Mutating a minibinder against a YceI family protein

The target is a YceI family protein from Bacteroidota, or possibly one domain of it: MKNHRYWIIYVALFLTATSLCFAPTGDYEVTEGHSIAFKSADPSGKFTDISGDVTYSSDNPTAATFNLKIPVNTISTGNGLMNKKALTKEWFEESTYPNMKFKSTSVTKDEKGELQIKGDLTVKGITKEYTIPAAVSGSATKYTFKGTFYVNRLDFKVGKKSQTVPDKMKVVYELPVSQKVDKK

The starting design is a 72-residue minibinder: QEEEEEKQKKYKFLLRFLAEWFEDLKKDKDPDKLKEVEEFLEEVLKKKREGYKLDEEDKEFVKKLKEYLKQQ

The predicted pose of the binder on its target:
Amino acid sequence: MKNHRYWIIYVALFLTATSLCFAPTGDYEVTEGHSIAFKSADPSGKFTDISGDVTYSSDNPTAATFNLKIPVNTISTGNGLMNKKALTKEWFEESTYPNMKFKSTSVTKDEKGELQIKGDLTVKGITKEYTIPAAVSGSATKYTFKGTFYVNRLDFKVGKKSQTVPDKMKVVYELPVSQKVDKK
Amino acid sequence: QEEEEEKQKKYKFLLRFLAEWFEDLKKDKDPDKLKEVEEFLEEVLKKKREGYKLDEEDKEFVKKLKEYLKQQ
Repeated sequence: MKNHRYWIIYVALFLTATSLCFAPTGDYEVTEGHSIAFKSADPSGKFTDISGDVTYSSDNPTAATFNLKIPVNTISTGNGLMNKKALTKEWFEESTYPNMKFKSTSVTKDEKGELQIKGDLTVKGITKEYTIPAAVSGSATKYTFKGTFYVNRLDFKVGKKSQTVPDKMKVVYELPVSQKVDKK
Repeated sequence: QEEEEEKQKKYKFLLRFLAEWFEDLKKDKDPDKLKEVEEFLEEVLKKKREGYKLDEEDKEFVKKLKEYLKQQ
């Protein structure tokens, strides 16, 4: 029996299938279902809109880039006056600084294979370097990046030292992205 | 029951936050801060009418804040 012929066909089909599964570095945009939640005992809340551009390849994930924008007026704490207070000069000062921004500068992998995204976080006109961990899931046309990191709001002059609002805020984020299909 | 306790905890947080603003207002006397404190007090009073509970310390704070604002 010539089982070699079927094995060669199987290997060729496997190689072509794997080629079709690996997209080159692609351009992605943030899609619906994104979230940035800050969680502390109190206050807690989220920003309900993230936009921006991501370049990514599963074959070369450390070449990824992130250029993100978060309008501060999408803050949602569950209380309308707290939302309004957050936009005032003492806090985010939305009238002058309507958007937070993150622009990556380098990406590495840790020992567990998760991404470490180094970049510049700009809040209230103040820029600080952060390294943000990201677990990646999905394939080809759709990926989701998610993780947790900490931000000290006082580093950005978002409010003052307070007995009621903690300085250090835990940020839990989820960033679904879809491959751009139209380059007009 | 747990949902009602969570709502009540958030209300207590609003009162503590307002108390901190009140101390700021007394030091700074900024007209914008005065307006913010007045709006927050209105929200606290609205929630009281909706059935949120004030303990005796909070009742005394609200009374003091009302008296201060009346003289501004």

The site combines a helical stretch of the target, bearing L81, M82 and K85, with loops that include D42, P43, E90 and the run from K160 to V165. On the binder's first helix, F13, L14 and F17 gather around target M82, W21 rests against K85, and R16 and E20 reach the loop around T164. On its second helix, E39, F40 and E43 meet target L81, while E36 pairs with K85.

All structures and binding effects here are computed predictions, with no experimental measurement behind them. Each candidate is made from, and compared with, the best design so far, called the template.

1. For binding to the target, is D24T an upgrade or a downgrade? Neither; it is predicted to be a sideways move. In the template, D24 on the first helix sits near target E90, another negative charge. Threonine removes that pairing but finds no lasting contact, and binder K33 is no longer close to the similarly charged target K160. Easing repulsion sounds useful, but it brings no evident gain here, and D24 stays.

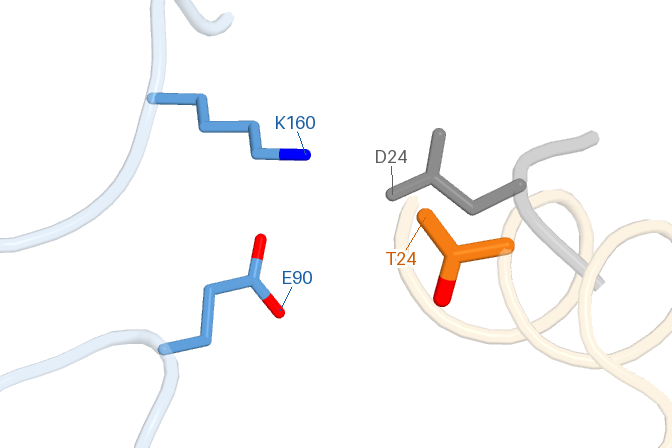
D24T is shown with the old side chain in gray, the new one in orange, and target E90 and K160 in blue. Dashes in these pictures mark polar contacts in a single prediction; the text follows the consensus of the predictions, so the two can differ.

2. Is the R16L candidate expected to keep, gain or lose binding? It is likely to keep it. R16, on the first helix, hydrogen bonds to the backbone of target Q163 and lies against T164. Leucine cannot make that bond and only grazes T164, which suggests that the bond contributes little overall. The template is unchanged.

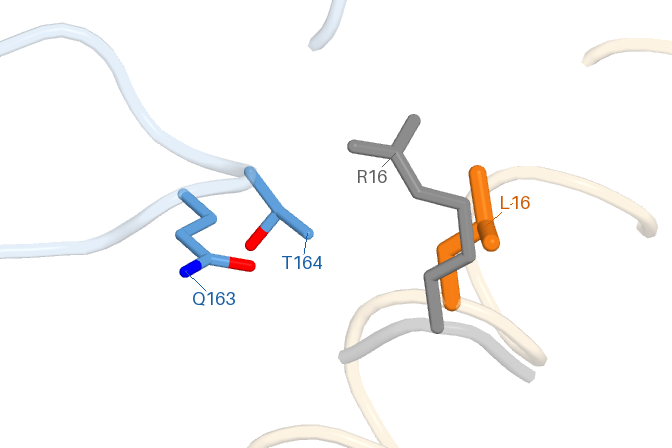
R16L is shown beside target Q163 and T164.

3. Where does R16Y stand relative to the template in binding the target? Level with it, by prediction. Tyrosine preserves the contact with target T164 while giving up the hydrogen bond to Q163. Together with the leucine result, this points to a tolerant position, and arginine remains.

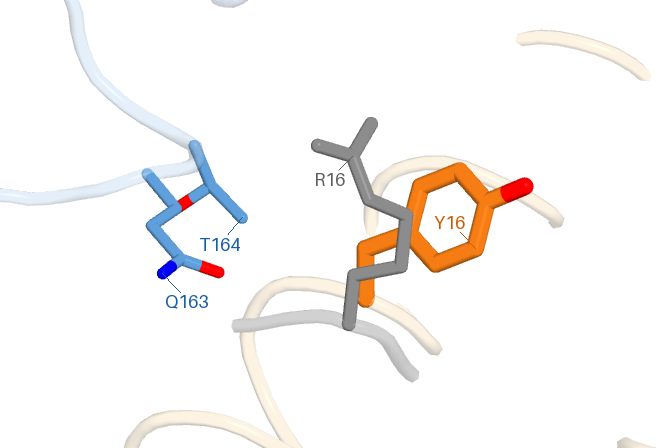
R16Y is shown beside target Q163 and T164.

4. Does F40Q weaken or strengthen binding? It weakens predicted binding. F40, on the second helix, lies against the nonpolar side chains of target L81 and M82. The glutamine candidate cannot be placed reliably on the target, so its contacts are unknown. A polar amide plausibly makes a poor partner for this greasy patch, and the mutation is dropped.

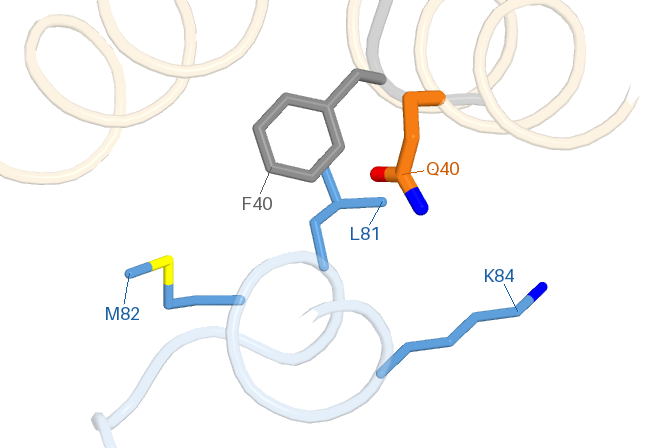
F40Q is shown with target L81, M82 and K84.

5. Is D24S something I'd regret ordering, binding-wise? Not really; modelled binding is about the same. Like threonine, serine removes the negative charge near target E90 and makes no stable contact, and binder K33 again ceases to sit near target K160. Both results suggest that these like-charge pairings cost little, perhaps because water screens them. The template keeps D24.

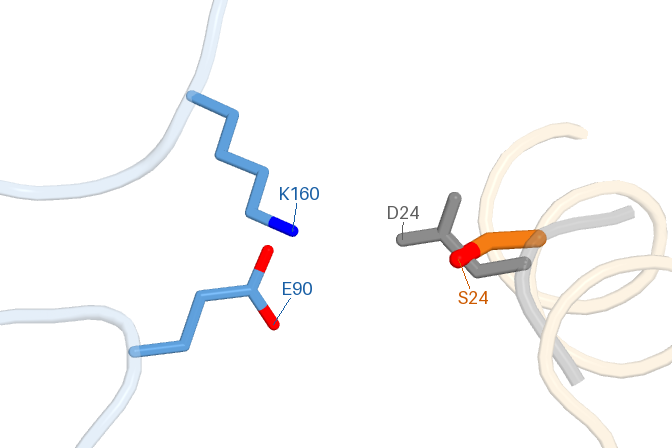
D24S is shown with target E90 and K160.

6. Does F17W make the binder stick better? No, predicted binding stays roughly where it is. F17 extends from the first helix to target M82, K85, W91 and V165. The larger tryptophan keeps those partners and adds T164, while binder F40 loses touch with target M82. The gain and loss may offset each other, and F17 stays.

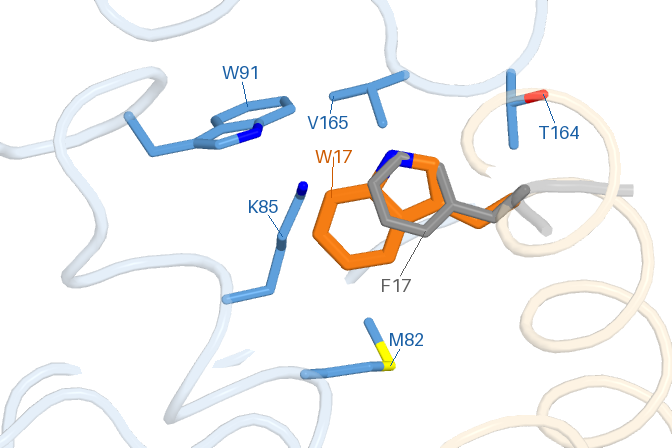
F17W is shown among target M82, K85, W91, T164 and V165.

7. For binding, is E20A an upgrade or a downgrade? A large predicted downgrade. From the first helix, E20 hydrogen bonds to target S162 and T164 and to the backbone of Q163. Alanine's methyl group can make none of these bonds, and the candidate has no dependable bound arrangement. The glutamate probably anchors the binder to this loop, and it is retained.

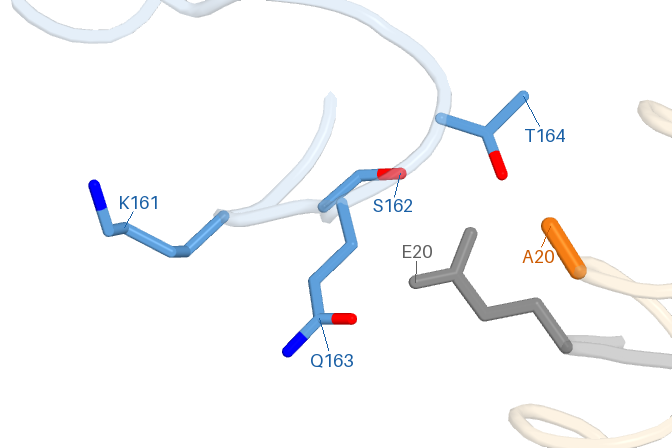
E20A is shown with target K161, S162, Q163 and T164.

8. Should I expect F40M to keep, gain or lose binding? It is predicted to gain, by a wide margin. Where phenylalanine meets target L81 and M82, methionine only brushes L81, and binder F17 also loses its contact with target W91. These contacts do not explain the gain. Given the glutamine result, one possibility is that the position favors a nonpolar side chain and accommodates a flexible one better than a rigid ring. This candidate becomes the template.

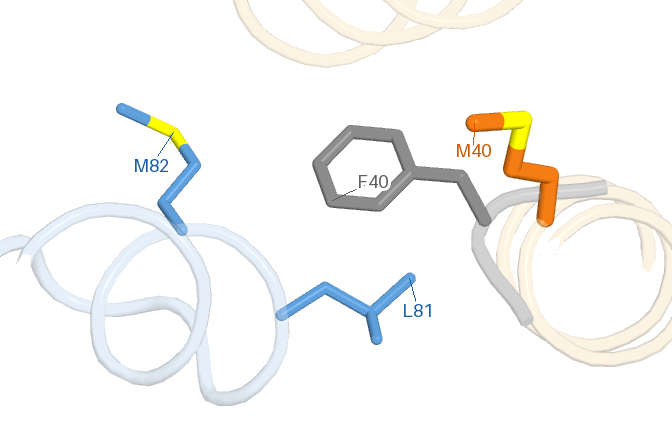
F40M is shown beside target L81 and M82.

9. Where does E39D stand relative to the new template? Ahead of it in predicted binding. E39, on the second helix, touches target L81 and forms a salt bridge with K84. The shorter aspartate keeps the charge and the L81 contact but loses the bridge, while binder F17 gains contact with target P43. A small adjustment in how the binder sits may outweigh the lost bridge. The template now carries both F40M and E39D.

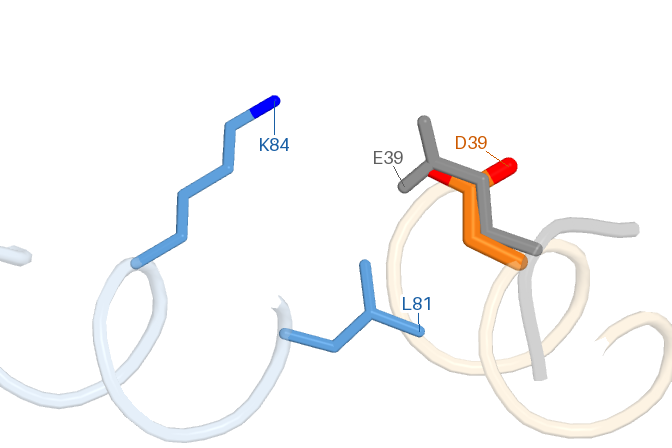
E39D is shown beside target L81 and K84.

10. Does F13Y weaken or strengthen binding? Neither; computed binding holds steady. In this template, F13 on the first helix rests against target D42, and tyrosine does the same. Its added hydroxyl finds no hydrogen-bond partner on the target, so the two rings appear to do the same job. F13 stays.

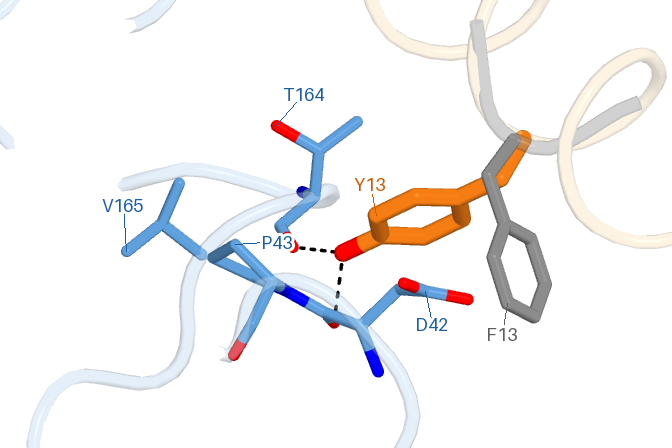
F13Y is shown with target D42, P43, T164 and V165.

11. Would I regret ordering K10M? Probably; predicted binding gets worse. K10, on the first helix, has no persistent contact with the target. Methionine just reaches target T77, and binder L14 gains contacts with target N79 and M82. The added contacts leave the decline unexplained, although the lysine's charge may matter to the binder's own helix, which begins with a run of glutamates. K10 is kept.

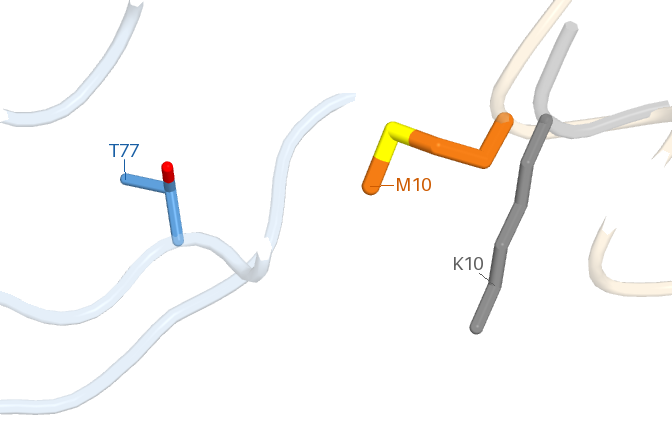
K10M is shown near target T77.

12. Does E43W make the binder stick better? No, it makes modelled binding far worse. E43, on the second helix, hydrogen bonds to target N79 and lies against L81. Tryptophan touches both but loses the bond, and the binder shifts. Binder F13 picks up target P43 and T164 as F17 loses them, binder L14 reaches target N79, and binder E20 stops packing against T164. The bulky ring may force a poorer fit across the interface, so E43 stays.

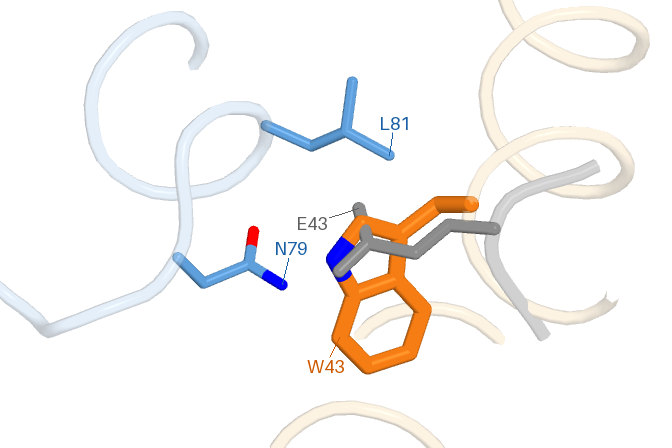
E43W is shown beside target N79 and L81.

13. Is F17Y an upgrade or a downgrade for binding? Neither; the prediction is a sideways move. F17 now touches target P43, M82 and T164. Tyrosine keeps M82 and T164 and exchanges the P43 contact for a hydrogen bond to D42. That bond may only repay the cost of taking the hydroxyl out of water. The template keeps phenylalanine.

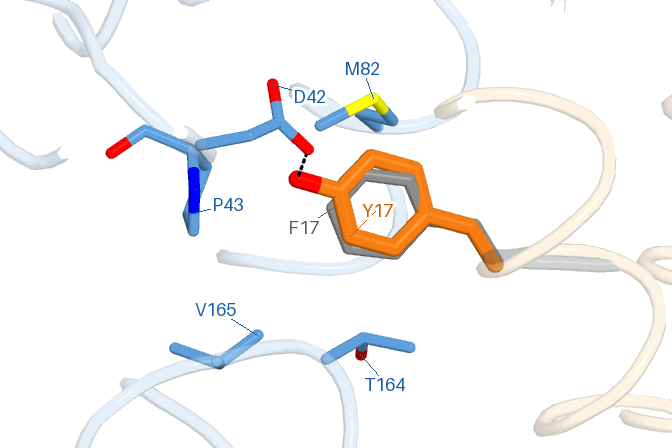
F17Y is shown among target D42, P43, M82, T164 and V165.

14. Is F17D expected to keep, gain or lose binding? It is likely to lose a great deal. A short, charged side chain replaces the ring that meets target P43, M82 and T164, and no reliable placement of the binder emerges. Since tryptophan and tyrosine are both tolerated, this largely nonpolar spot seems to need a sizeable packing surface, and nearby target D42 may also repel an acid. The mutation is set aside.

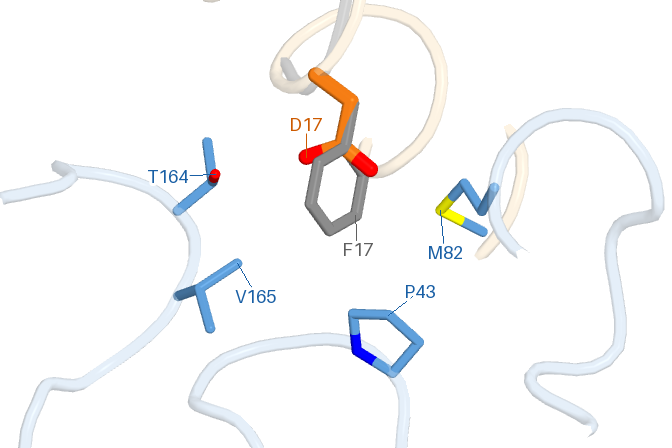
F17D is laid onto the template's pose, with target P43, M82, T164 and V165.

15. Where does E20R stand relative to the template? Far behind it in predicted binding. Glutamate's hydrogen bonds to target S162, T164 and the Q163 backbone give way to glancing contacts along K161 to T164. Binder L14 gains contact with target M82, while binder E36 no longer packs against K85. Arginine donates hydrogen bonds where glutamate accepts them, so this result and the alanine one both suggest that the loop needs an acceptor. E20 stays.

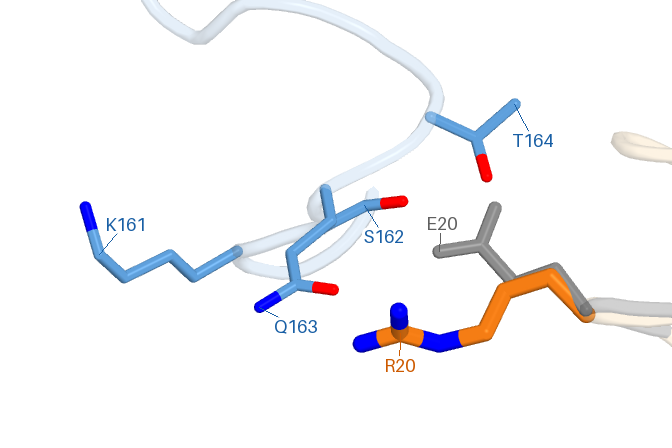
E20R is shown with target K161, S162, Q163 and T164.

The best design overall carries E39D and F40M, and is predicted to bind far better than the starting design, with a confidently modelled interface: QEEEEEKQKKYKFLLRFLAEWFEDLKKDKDPDKLKEVEDMLEEVLKKKREGYKLDEEDKEFVKKLKEYLKQQ

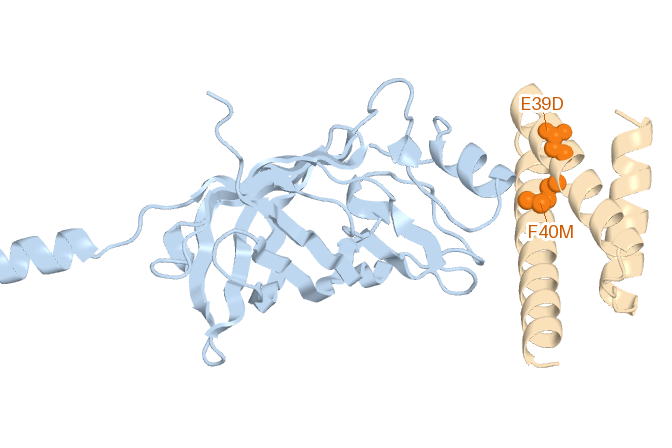
The final complex is shown with the target in pale blue, the binder in pale orange, and the mutated side chains D39 and M40 as orange spheres.

What does this target want from a binder? On the first helix, the predictions favor glutamate at position 20, accepting hydrogen bonds from the target's S162 to T164 loop, and an aromatic ring at 17 against target M82, with phenylalanine, tyrosine and tryptophan serving about equally. On the second helix, around target L81, they favor methionine over phenylalanine at 40, aspartate over glutamate at 39, and keeping glutamate at 43, where it bonds to target N79. Binder W21 and E36 also meet target K85, though no candidate tests them.

Binder positions 13, 16 and 24 tolerate the replacements tried without benefiting from them. The last two are tested only on the starting design, however, and in the final model R16 and D24 form salt bridges with target D42 and K160, respectively. The predictions argue against alanine or arginine at 20, aspartate at 17 and tryptophan at 43, and less strongly against glutamine at 40 and methionine at 10. They favor matching each side chain's size and chemistry to its patch over simply adding contacts.